The starting design was an antibody Fv aimed at RelE, a bacterial addiction module toxin, and it sat across a target helix and the loops beside it.

Target sequence: MVEKRLLWSGTSKADLKAFPADARRVAGYQLWLVQLGRNPDDWKPLPTVGIGVKEIRIHTGREHRVIYIASFGEGIYVLHAFEKKTRKTSKPDLELAGSRLREVIRRHRAREAERR

Starting design: VH: QVQLLESGGKLVKPGGSLRLSCAASGFTFSVYFLIWIRQAPGKGLEWISYISSSSDYIIYADSLMGRFTISRDNAKNSLYLQMNSLRTEDTAVYYCARALYTLRNGANIYVGIQHWGQGTLVTVSS VL: DIVMTQSPLSLPVTPGEPASISCRSSQSLLAKDGNTYLEWYLQKPGQSPQLLIYLVSNRASGVPDRFSGSGSGTDFTLKISRVEAEDAGVYYCMQTSGPLWTFGGGTKVEIK

Structure prediction before any mutation:
């Protein structure tokens, strides 16, 4: 019925805002599609980071990525936003997204325990 | 019942500024994206802008050339359109609108603009 | 911007007879999710527009079944099987398949 919330992990909002203007505009549109309950236009799963984790692929003459998960009821977590410098997403970027996901899970479990 | 009520339309000289307001009731304002659409007298509909529920995503029609600013105040259930450097071609009825989604196969799918205000007339003339 | 072209511009119709309105887009309206985001609106004299059809062929709540939509890609049609007096007004198609939304120029349906 309604637009889902964006929830930002760590520095992910600032990192996305630091994208070049054209990449930032595309990233904003793709995240808005996710808020509406749609898939991004160009994405892939990242099961090595976690079940339900997806990577938005942004092509504007440079390559940018936005890693997110939409499996939680409170909203969509944007885990990491970065420029891709190589053919593969780097280990540090995957590890950062993984670390942020573990914190999201930890906070979610704490909220569930508090409700009880 | 959903209600959208525009206000602030009036006669303004070219180059002037004007702020339109839209008061909303009958729904949870803070979780919907909102839309401005205009219609020049005797002419067709023209989409102007929309704004996401948290204001994180804002898009304008290219024809506005940066002269208009959409904003919202979720605490006041109000949508705004700040119009600057007004021109005679901006003369129009301005509509506030809300889109609707339907749930299909576990996803919310956009179903168009189901709720429109009555409109407010802006006249730009010397 | 995606240009939406409607025809005819004006359509006089005798009550009880069918009407057909065409809308063409300058590029495909098929989104990556498999949906085609094409809508039809009616603006009756002196009123705000009202949604008739969404996703090419789905009637909005309260819209009579004499209204039907069809088409794909770039070519779309709104049909009224038997026109009634209250169907008079201006019909608009609209696309919302990308970030910039556009309306067609309108088709005025007049009851003779």
């Amino acid at each position: 019925m309604v637009e889902k919330r964006l929830l930002w992990s760590g520095t992910s909002k600032a990192d996305l805002k630091a994208f070049p203007a054209d990449a930032r505009r595309v990233a904003g549109y793709q995240l808005w599609l996710v808020q509406l309950g749609r898939n991004p236009d160009d994405w892939k799963p990242l099961p090595t980071v976690g079940i339900g984790v997806k990577e938005i692929r942004i092509h504007t003459g440079r390559e940018h990525r936005v890693i997110y998960i939409a499996s939680f009821g409170e909203g969509i977590y944007v885990l990491h936003a970065f420029e891709k410098k190589t053919r593969k997403t780097s280990k540090p970027d995957l590890e950062l997204a993984g670390s942020r996901l573990r914190e999201v899970i930890r906070r979610h479990r704490a909220r569930e325990a508090e409700r009880r | 019942q959903v209600q959208l009520l525009e206000s602030g339309g009036k006669l303004v000289k070219p180059g002037g500024s004007l702020r339109l307001s839209c008061a909303a009731s009958g729904f949870t304002f803070s979780v919907y994206f909102l839309i401005w659409i205009r219609q020049a007298p005797g002419k067709g509909l023209e989409w102007i802008s929309y704004i996401s529920s948290s204001s994180d995503y804002i898009i304008y029609a290219d024809s506005l050339m940066g002269r208009f600013t959409i904003s919202r105040d979720n605490a006041k259930n109000s949508l705004y359109l700040q119009m600057n450097s007004l021109r005679t071609e901006d003369t129009a009825v301005y509509y506030c609108a809300r889109a609707l989604y339907t749930l299909r196969n576990g996803a919310n799918i956009y179903v168009g603009i189901q709720h429109w205000g009555q409109g407010t007339l802006v006249t730009v003339s010397s | 911007d995606i240009v939406m072209t409607q025809s005819p511009l004006s359509l006089p119709v005798t009550p009880g007879e069918p009407a057909s309105i065409s809308c063409r887009s300058s590029q495909s309206l098929l989104a990556k999710d498999g949906n085609t985001y094409l809508e039809w609106y009616l603006q009756k004299p002196g009123q705000s527009p009202q949604l008739l059809i969404y996703l090419v062929s789905n009637r909005a709540s309260g819209v009579p079944d004499r209204f039907s939509g069809s088409g794909s890609g770039t070519d779309f049609t709104l049909k009224i099987s038997r026109v009634e007096a209250e169907d008079a007004g201006v019909y608009y198609c609209m696309q919302t398949s990308g970030p910039l939304w556009t309306f067609g120029g309108g088709t005025k349906v007049e009851i003779k």

Numbering runs sequentially along each chain. All structures and binding effects here are model predictions, not experimental findings.

On the helix, heavy-chain Y57 lay against the target's G28, Y29 and W32, heavy-chain F33 against W32 and L36, and light-chain P99 against Y29. Heavy-chain V31, Y32, Y101 and N108 met the target's N-terminus, and S53 hydrogen-bonded to its E3. Salt bridges joined heavy-chain D56 to target K13 and light-chain D33 to target R38.

The first variant combined heavy-chain Y to L at position 101 with light-chain P to Y at position 99. According to the structural model, binding fell sharply. Y101, in CDR-H3, had rested on target M1 and L36, and P99, in CDR-L3, on Y29. The variant could not be placed reliably, so either the lost ring or the added bulk could have been responsible.

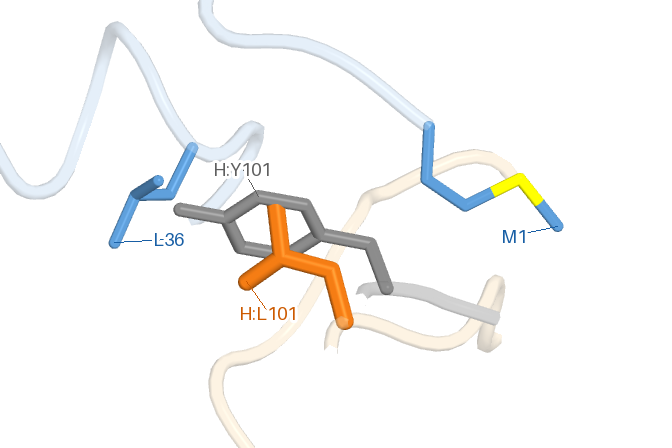
Heavy-chain Y to L at position 101, with the old side chain in gray, the new one in orange, and target M1 and L36 in blue. The close-ups each come from a single predicted structure, whose polar contacts are dashed; the text goes by what most predictions agree on, which may be fewer bonds.

Next came heavy-chain S to D at position 52, in CDR-H2. My guess from the prediction was that it weakened binding. The serine had only grazed target E3 and W32, and the aspartate left the pose uncertain. A negative charge so close to a glutamate and an aromatic ring was probably unwelcome.

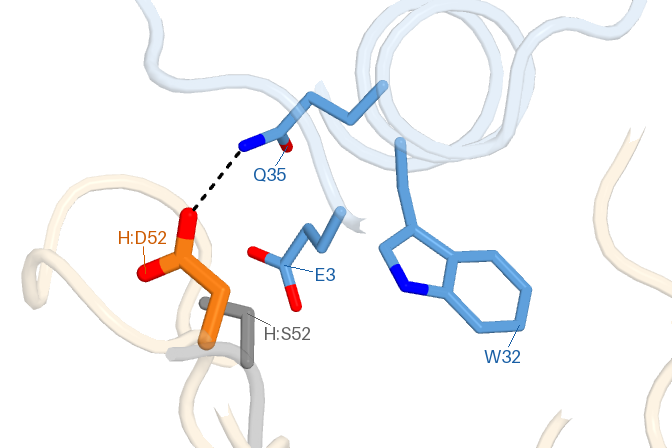
Heavy-chain S to D at position 52, with target E3, W32 and Q35.

Heavy-chain S to A at position 54 was evaluated with light-chain A to S at position 31, and the result was a tighter predicted binder. Both edits were carried forward. The new alanine merely brushed target R5, while light-chain position 31 skimmed R38 as before.

The larger changes lay elsewhere. Heavy-chain D62, a framework residue, gained a salt bridge to target R25, and heavy-chain N108 settled against L36 with a backbone hydrogen bond. Heavy-chain V31 let go of V2 and E3, and F33 of L36. That trade may explain the gain, though neither edit could be credited alone.

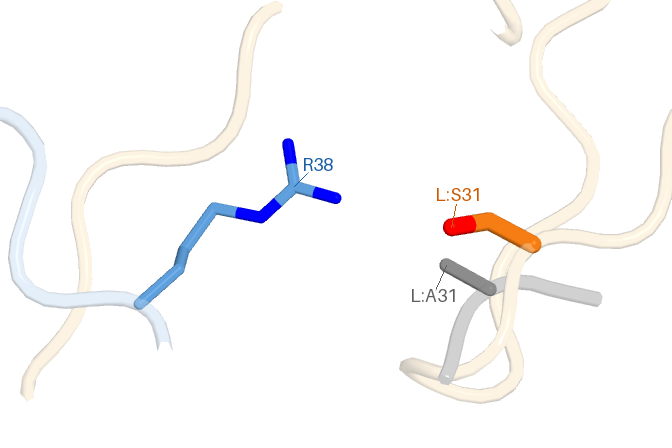
Light-chain A to S at position 31, with target R38.

With heavy-chain Y to E at position 101 and light-chain S to E at position 97, the model predicted much weaker binding. Y101 had covered target V2 and L36, and the backbone of S97 had hydrogen-bonded to Y29. No dependable pose remained. Glutamate would be a poor partner for that greasy valine and leucine, although the light-chain edit may have contributed.

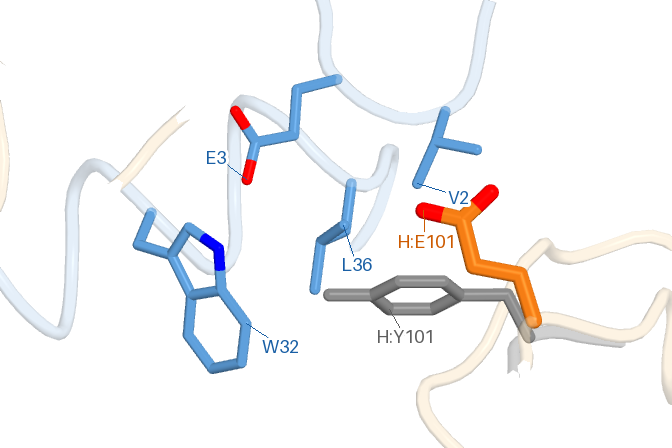
Heavy-chain Y to E at position 101, laid onto the earlier pose, with target V2, E3, W32 and L36.

Another variant paired heavy-chain Y to G at position 57 with light-chain L to E at position 100. I expected a large loss of binding, going by the calculation. Y57 had spanned target G28, Y29 and W32, and L100 had leaned on R25. The model found no convincing placement. Glycine removed a whole ring from the helix face, and any attraction between glutamate and R25 was apparently not enough.

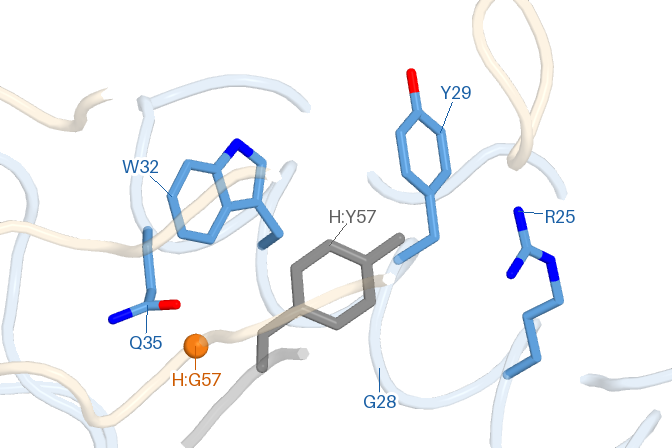
Heavy-chain Y to G at position 57, with target R25, G28, Y29, W32 and Q35.

Under evaluation next were light-chain G to V at position 98 and P to Y at position 99, which gave a far looser predicted binder than the running best. The glycine had grazed target Y29 and the proline had pressed against it, but the new pose was unresolved. Glycine and proline both have unusual backbone preferences, so replacing them may have reshaped CDR-L3.

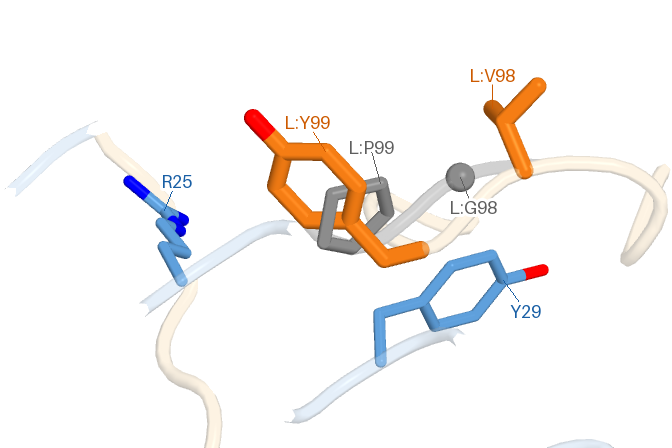
Light-chain G to V at position 98 and P to Y at position 99, with target R25 and Y29.

According to the model, heavy-chain D to W at position 56 plus heavy-chain I to Y at position 109 left binding about the same. In the running best, D56 lay against target L6. Tryptophan reached L6, W8, K13, L16, K17 and R24, and Y109 met R38 where isoleucine had made no lasting contact.

The pose shifted, however. Heavy-chain V31 and S53 gained contacts at target E3 and Q35, while heavy-chain I59 and D62 lost R25 and light-chain K32 lost D41. Gains and losses seemed to cancel, and neither edit was kept.

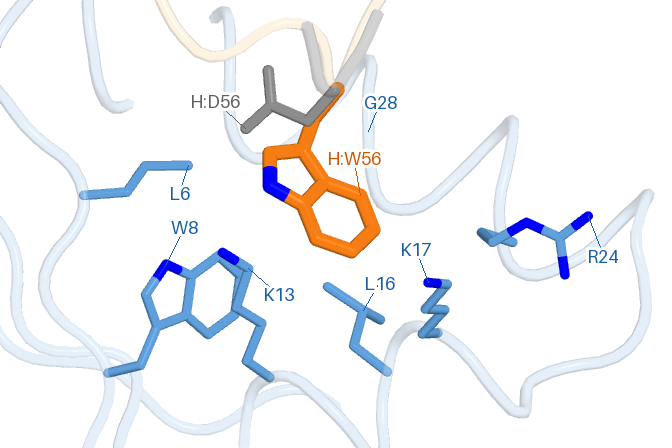
Heavy-chain D to W at position 56, with the old binder laid onto the new pose and target L6, W8, K13, L16, K17 and R24.

Heavy-chain F to L at position 33, in CDR-H1, came next. My reading of the prediction was that it strengthened binding, and it joined the running best. Both side chains rested on target W32, so the contacts did not explain the gain. The smaller, more flexible leucine may simply have fitted the tryptophan more comfortably.

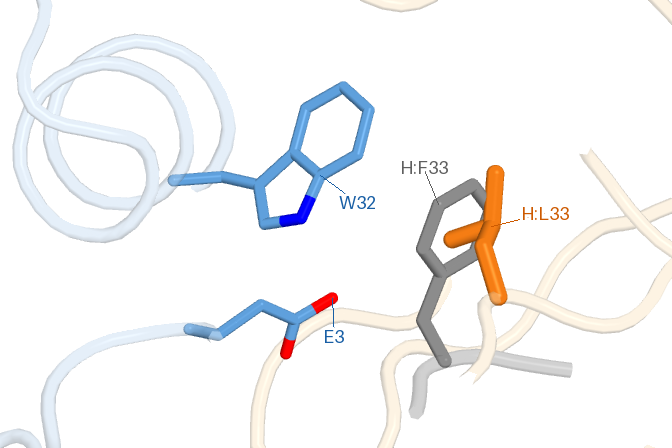
Heavy-chain F to L at position 33, with target E3 and W32.

Heavy-chain Y to R at position 57 was tested alongside light-chain G to A at position 98, and the resulting binder was predicted to be much looser. The tyrosine had covered target G28, Y29 and W32, the glycine had brushed Y29, and now no trustworthy pose emerged. A glycine in a helix leaves a shallow surface that suits a flat ring, which arginine may have been unable to replace. The second edit clouded that inference.

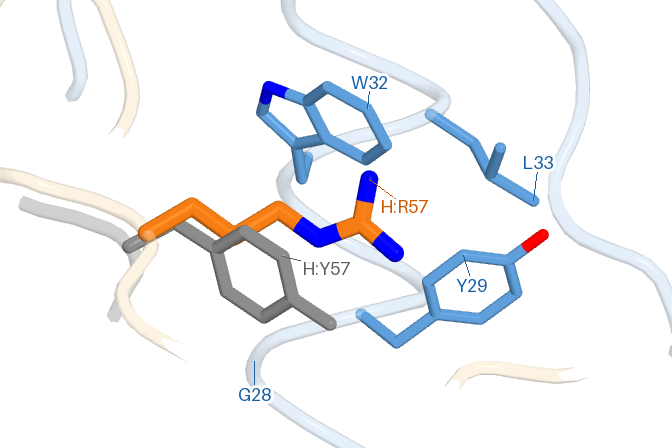
Heavy-chain Y to R at position 57, laid onto the earlier pose, with target G28, Y29, W32 and L33.

The model had binding decrease with heavy-chain S to A at position 53 and light-chain G to K at position 98. Alanine kept the backbone hydrogen bond to target E3 but lacked the hydroxyl that had also held it. Lysine lost glycine's faint touch on Y29. Heavy-chain I59 and D62 released R25, and light-chain S97 lost its bond to Y29, so the cost appeared to be spread across the interface.

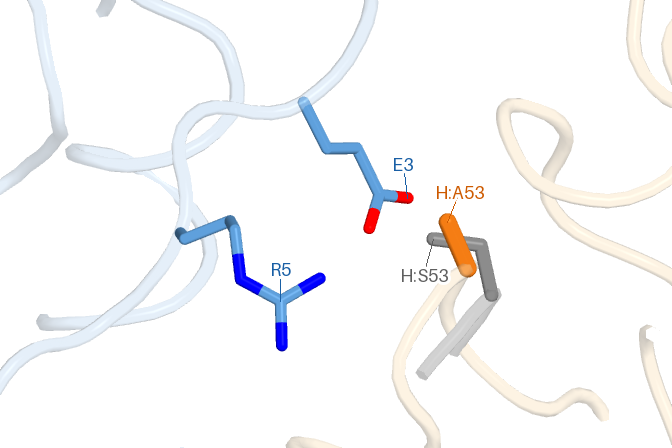
Heavy-chain S to A at position 53, with target E3 and R5.

For light-chain G to I at position 98 with P to Q at position 99, my model-based guess was a steep drop in binding. Both positions still met target Y29, but the pose moved. Heavy-chain V31 and Y32 gained contacts at the target's N-terminus, while heavy-chain D56 lost a hydrogen bond to Q35 and I59 and D62 lost R25. The glycine-proline pair may have mattered more for positioning the binder than for its own contacts.

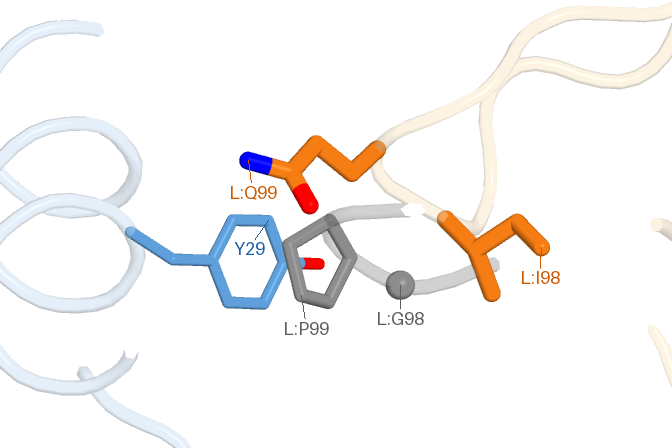
Light-chain G to I at position 98 and P to Q at position 99, with target Y29.

Heavy-chain N to Y at position 108 was evaluated alone, and the binder was predicted to be about as tight as the running best. In CDR-H3, asparagine had hydrogen-bonded to the backbone of target V2. Tyrosine instead lay against V2 and L36, keeping the backbone bond to L36. This looked like an even swap of a polar contact for hydrophobic packing, and the edit was set aside.

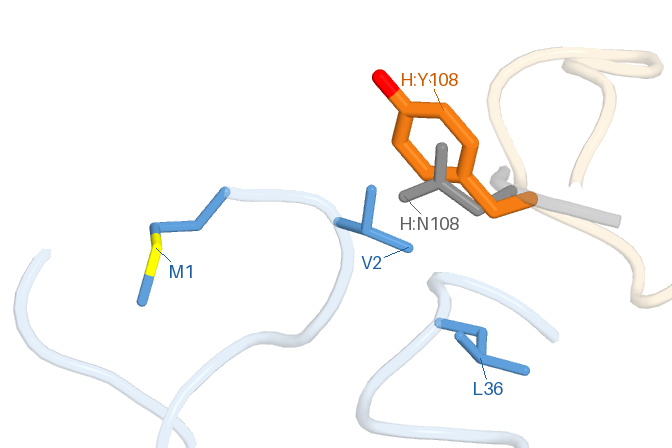
Heavy-chain N to Y at position 108, with target M1, V2 and L36.

According to the model, light-chain L to S at position 100 greatly reduced binding. Leucine had packed against target R25, whereas serine hydrogen-bonded to it. Heavy-chain A107 also lost its contact with R38, and relief from a like-charge encounter between heavy-chain D56 and target E3 did not compensate. Arginine has a long hydrocarbon stem, and covering it seemed to be worth more than the new hydrogen bond.

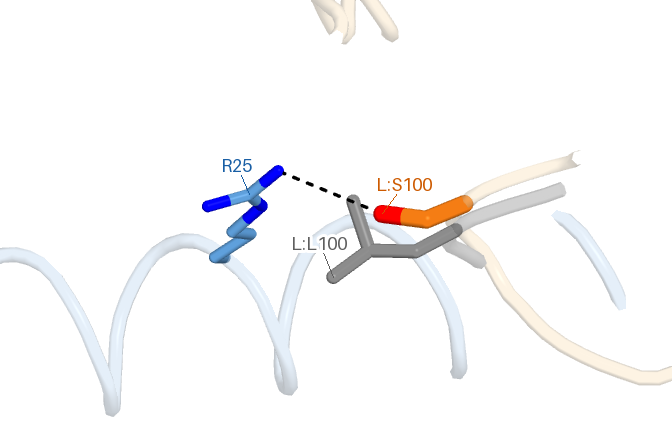
Light-chain L to S at position 100, with target R25.

Then came light-chain S to V at position 97. I took the prediction to mean essentially unchanged binding, and the running best stood. Both residues hydrogen-bonded to target Y29 through the backbone, which probably explained why the hydroxyl was dispensable.

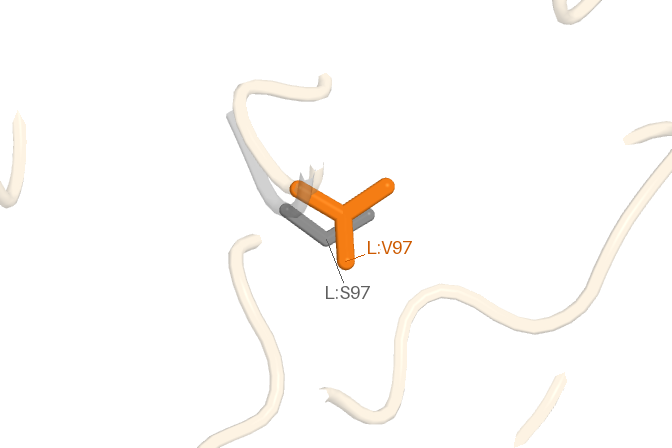
Light-chain S to V at position 97, with no target residue near enough to draw.

Heavy-chain L to V at position 100 was evaluated together with heavy-chain N to Y at position 108. The predicted binder was tighter and became the running best. Y108 again traded a hydrogen bond to target V2 for packing on V2 and L36, while neither leucine nor valine made steady contact with the target. Since Y108 alone had been neutral, valine seemed to make the difference, by itself or in partnership with it, perhaps by adjusting CDR-H3 from within.

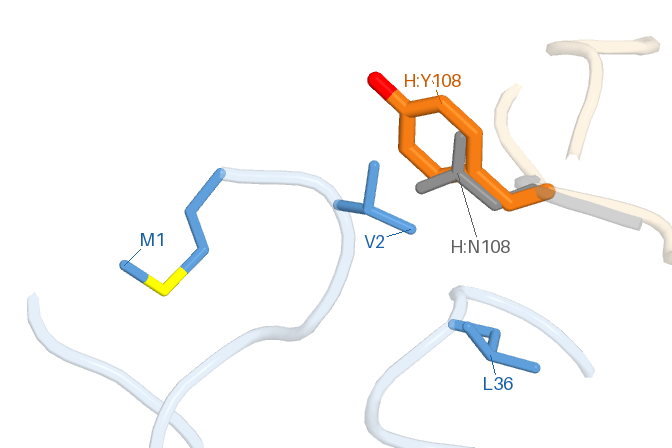
Heavy-chain N to Y at position 108, with target M1, V2 and L36.

Heavy-chain A to S at position 54 with heavy-chain L to M at position 103 lowered binding, according to the model. Alanine had grazed target E3, and serine grazed both E3 and Q35, while position 103 stayed clear of the target. Nearby, heavy-chain D56 moved away from E3's like charge but lost its hydrogen bond to Q35, a possible source of the decline.

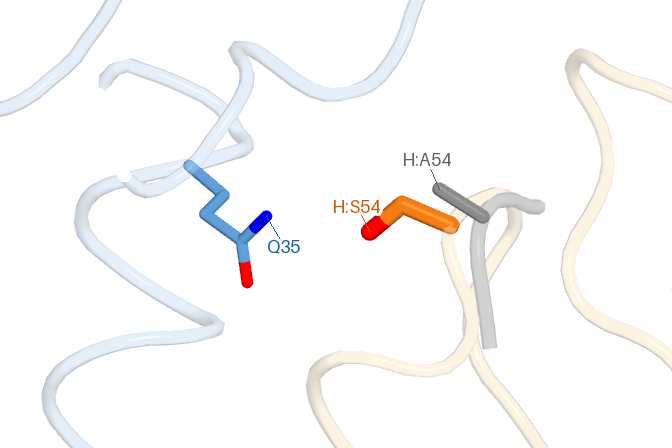
Heavy-chain A to S at position 54, with target Q35.

Heavy-chain A to S at position 54 was also paired with light-chain T to S at position 96. My guess from the model was weaker binding. S54 lost alanine's slight contact with target E3, and S96 brushed Y29 where threonine had not. Heavy-chain Y32, L33 and S53 gained contacts with V2 or E3, but D56 again parted from E3 and Q35. The shared pattern suggested that alanine helped position CDR-H2, though that edit was never isolated.

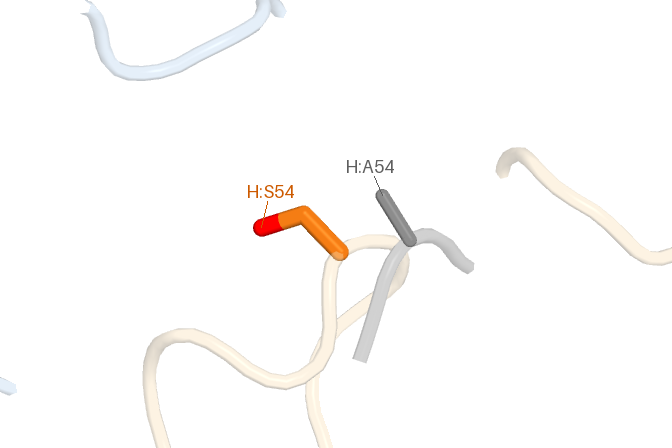
Heavy-chain A to S at position 54, with no target residue near enough to draw.

The best design overall carried heavy-chain F to L at position 33, S to A at position 54, L to V at position 100 and N to Y at position 108, plus light-chain A to S at position 31. It was predicted to bind far better than the start, with a confidently modelled interface.

Final design: VH: QVQLLESGGKLVKPGGSLRLSCAASGFTFSVYLLIWIRQAPGKGLEWISYISSASDYIIYADSLMGRFTISRDNAKNSLYLQMNSLRTEDTAVYYCARAVYTLRNGAYIYVGIQHWGQGTLVTVSS VL: DIVMTQSPLSLPVTPGEPASISCRSSQSLLSKDGNTYLEWYLQKPGQSPQLLIYLVSNRASGVPDRFSGSGSGTDFTLKISRVEAEDAGVYYCMQTSGPLWTFGGGTKVEIK

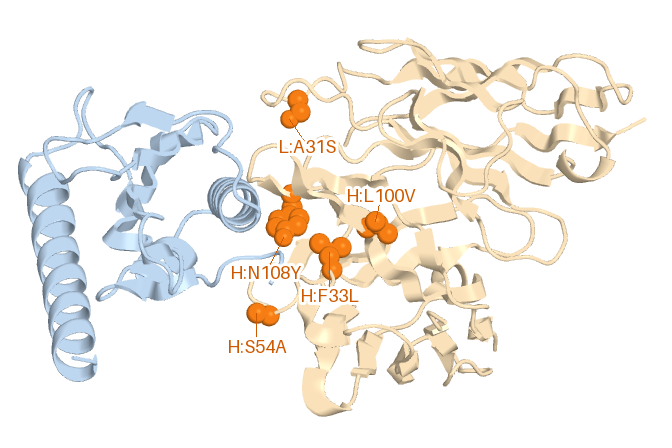
The final complex, with the target in pale blue, the binder in pale orange, and side chains that differ from the start as orange spheres.

For this target, the predictions favored hydrophobic cover along the helix: an aromatic at heavy-chain 57 over G28, Y29 and W32, leucine at heavy-chain 33 against W32, and tyrosines at heavy-chain 101 and 108 around V2 and L36, the latter alongside valine at heavy-chain 100. They favored keeping light-chain G98 and P99 beside target Y29, and a hydrophobic residue at light-chain 100 against R25.

Around that core, the preferred design placed acids at heavy-chain 62 and light-chain 33 opposite target R25 and R38. It held E3 with heavy-chain S53, Q35 with heavy-chain D56 beside a small A54, and D41 with light-chain K32. The predictions argued against an acid at heavy-chain 52, against exchanging light-chain L100 for a small polar residue and, on the evidence of paired edits, against removing the rings at heavy-chain 57 and 101 or enlarging the glycine-proline pair.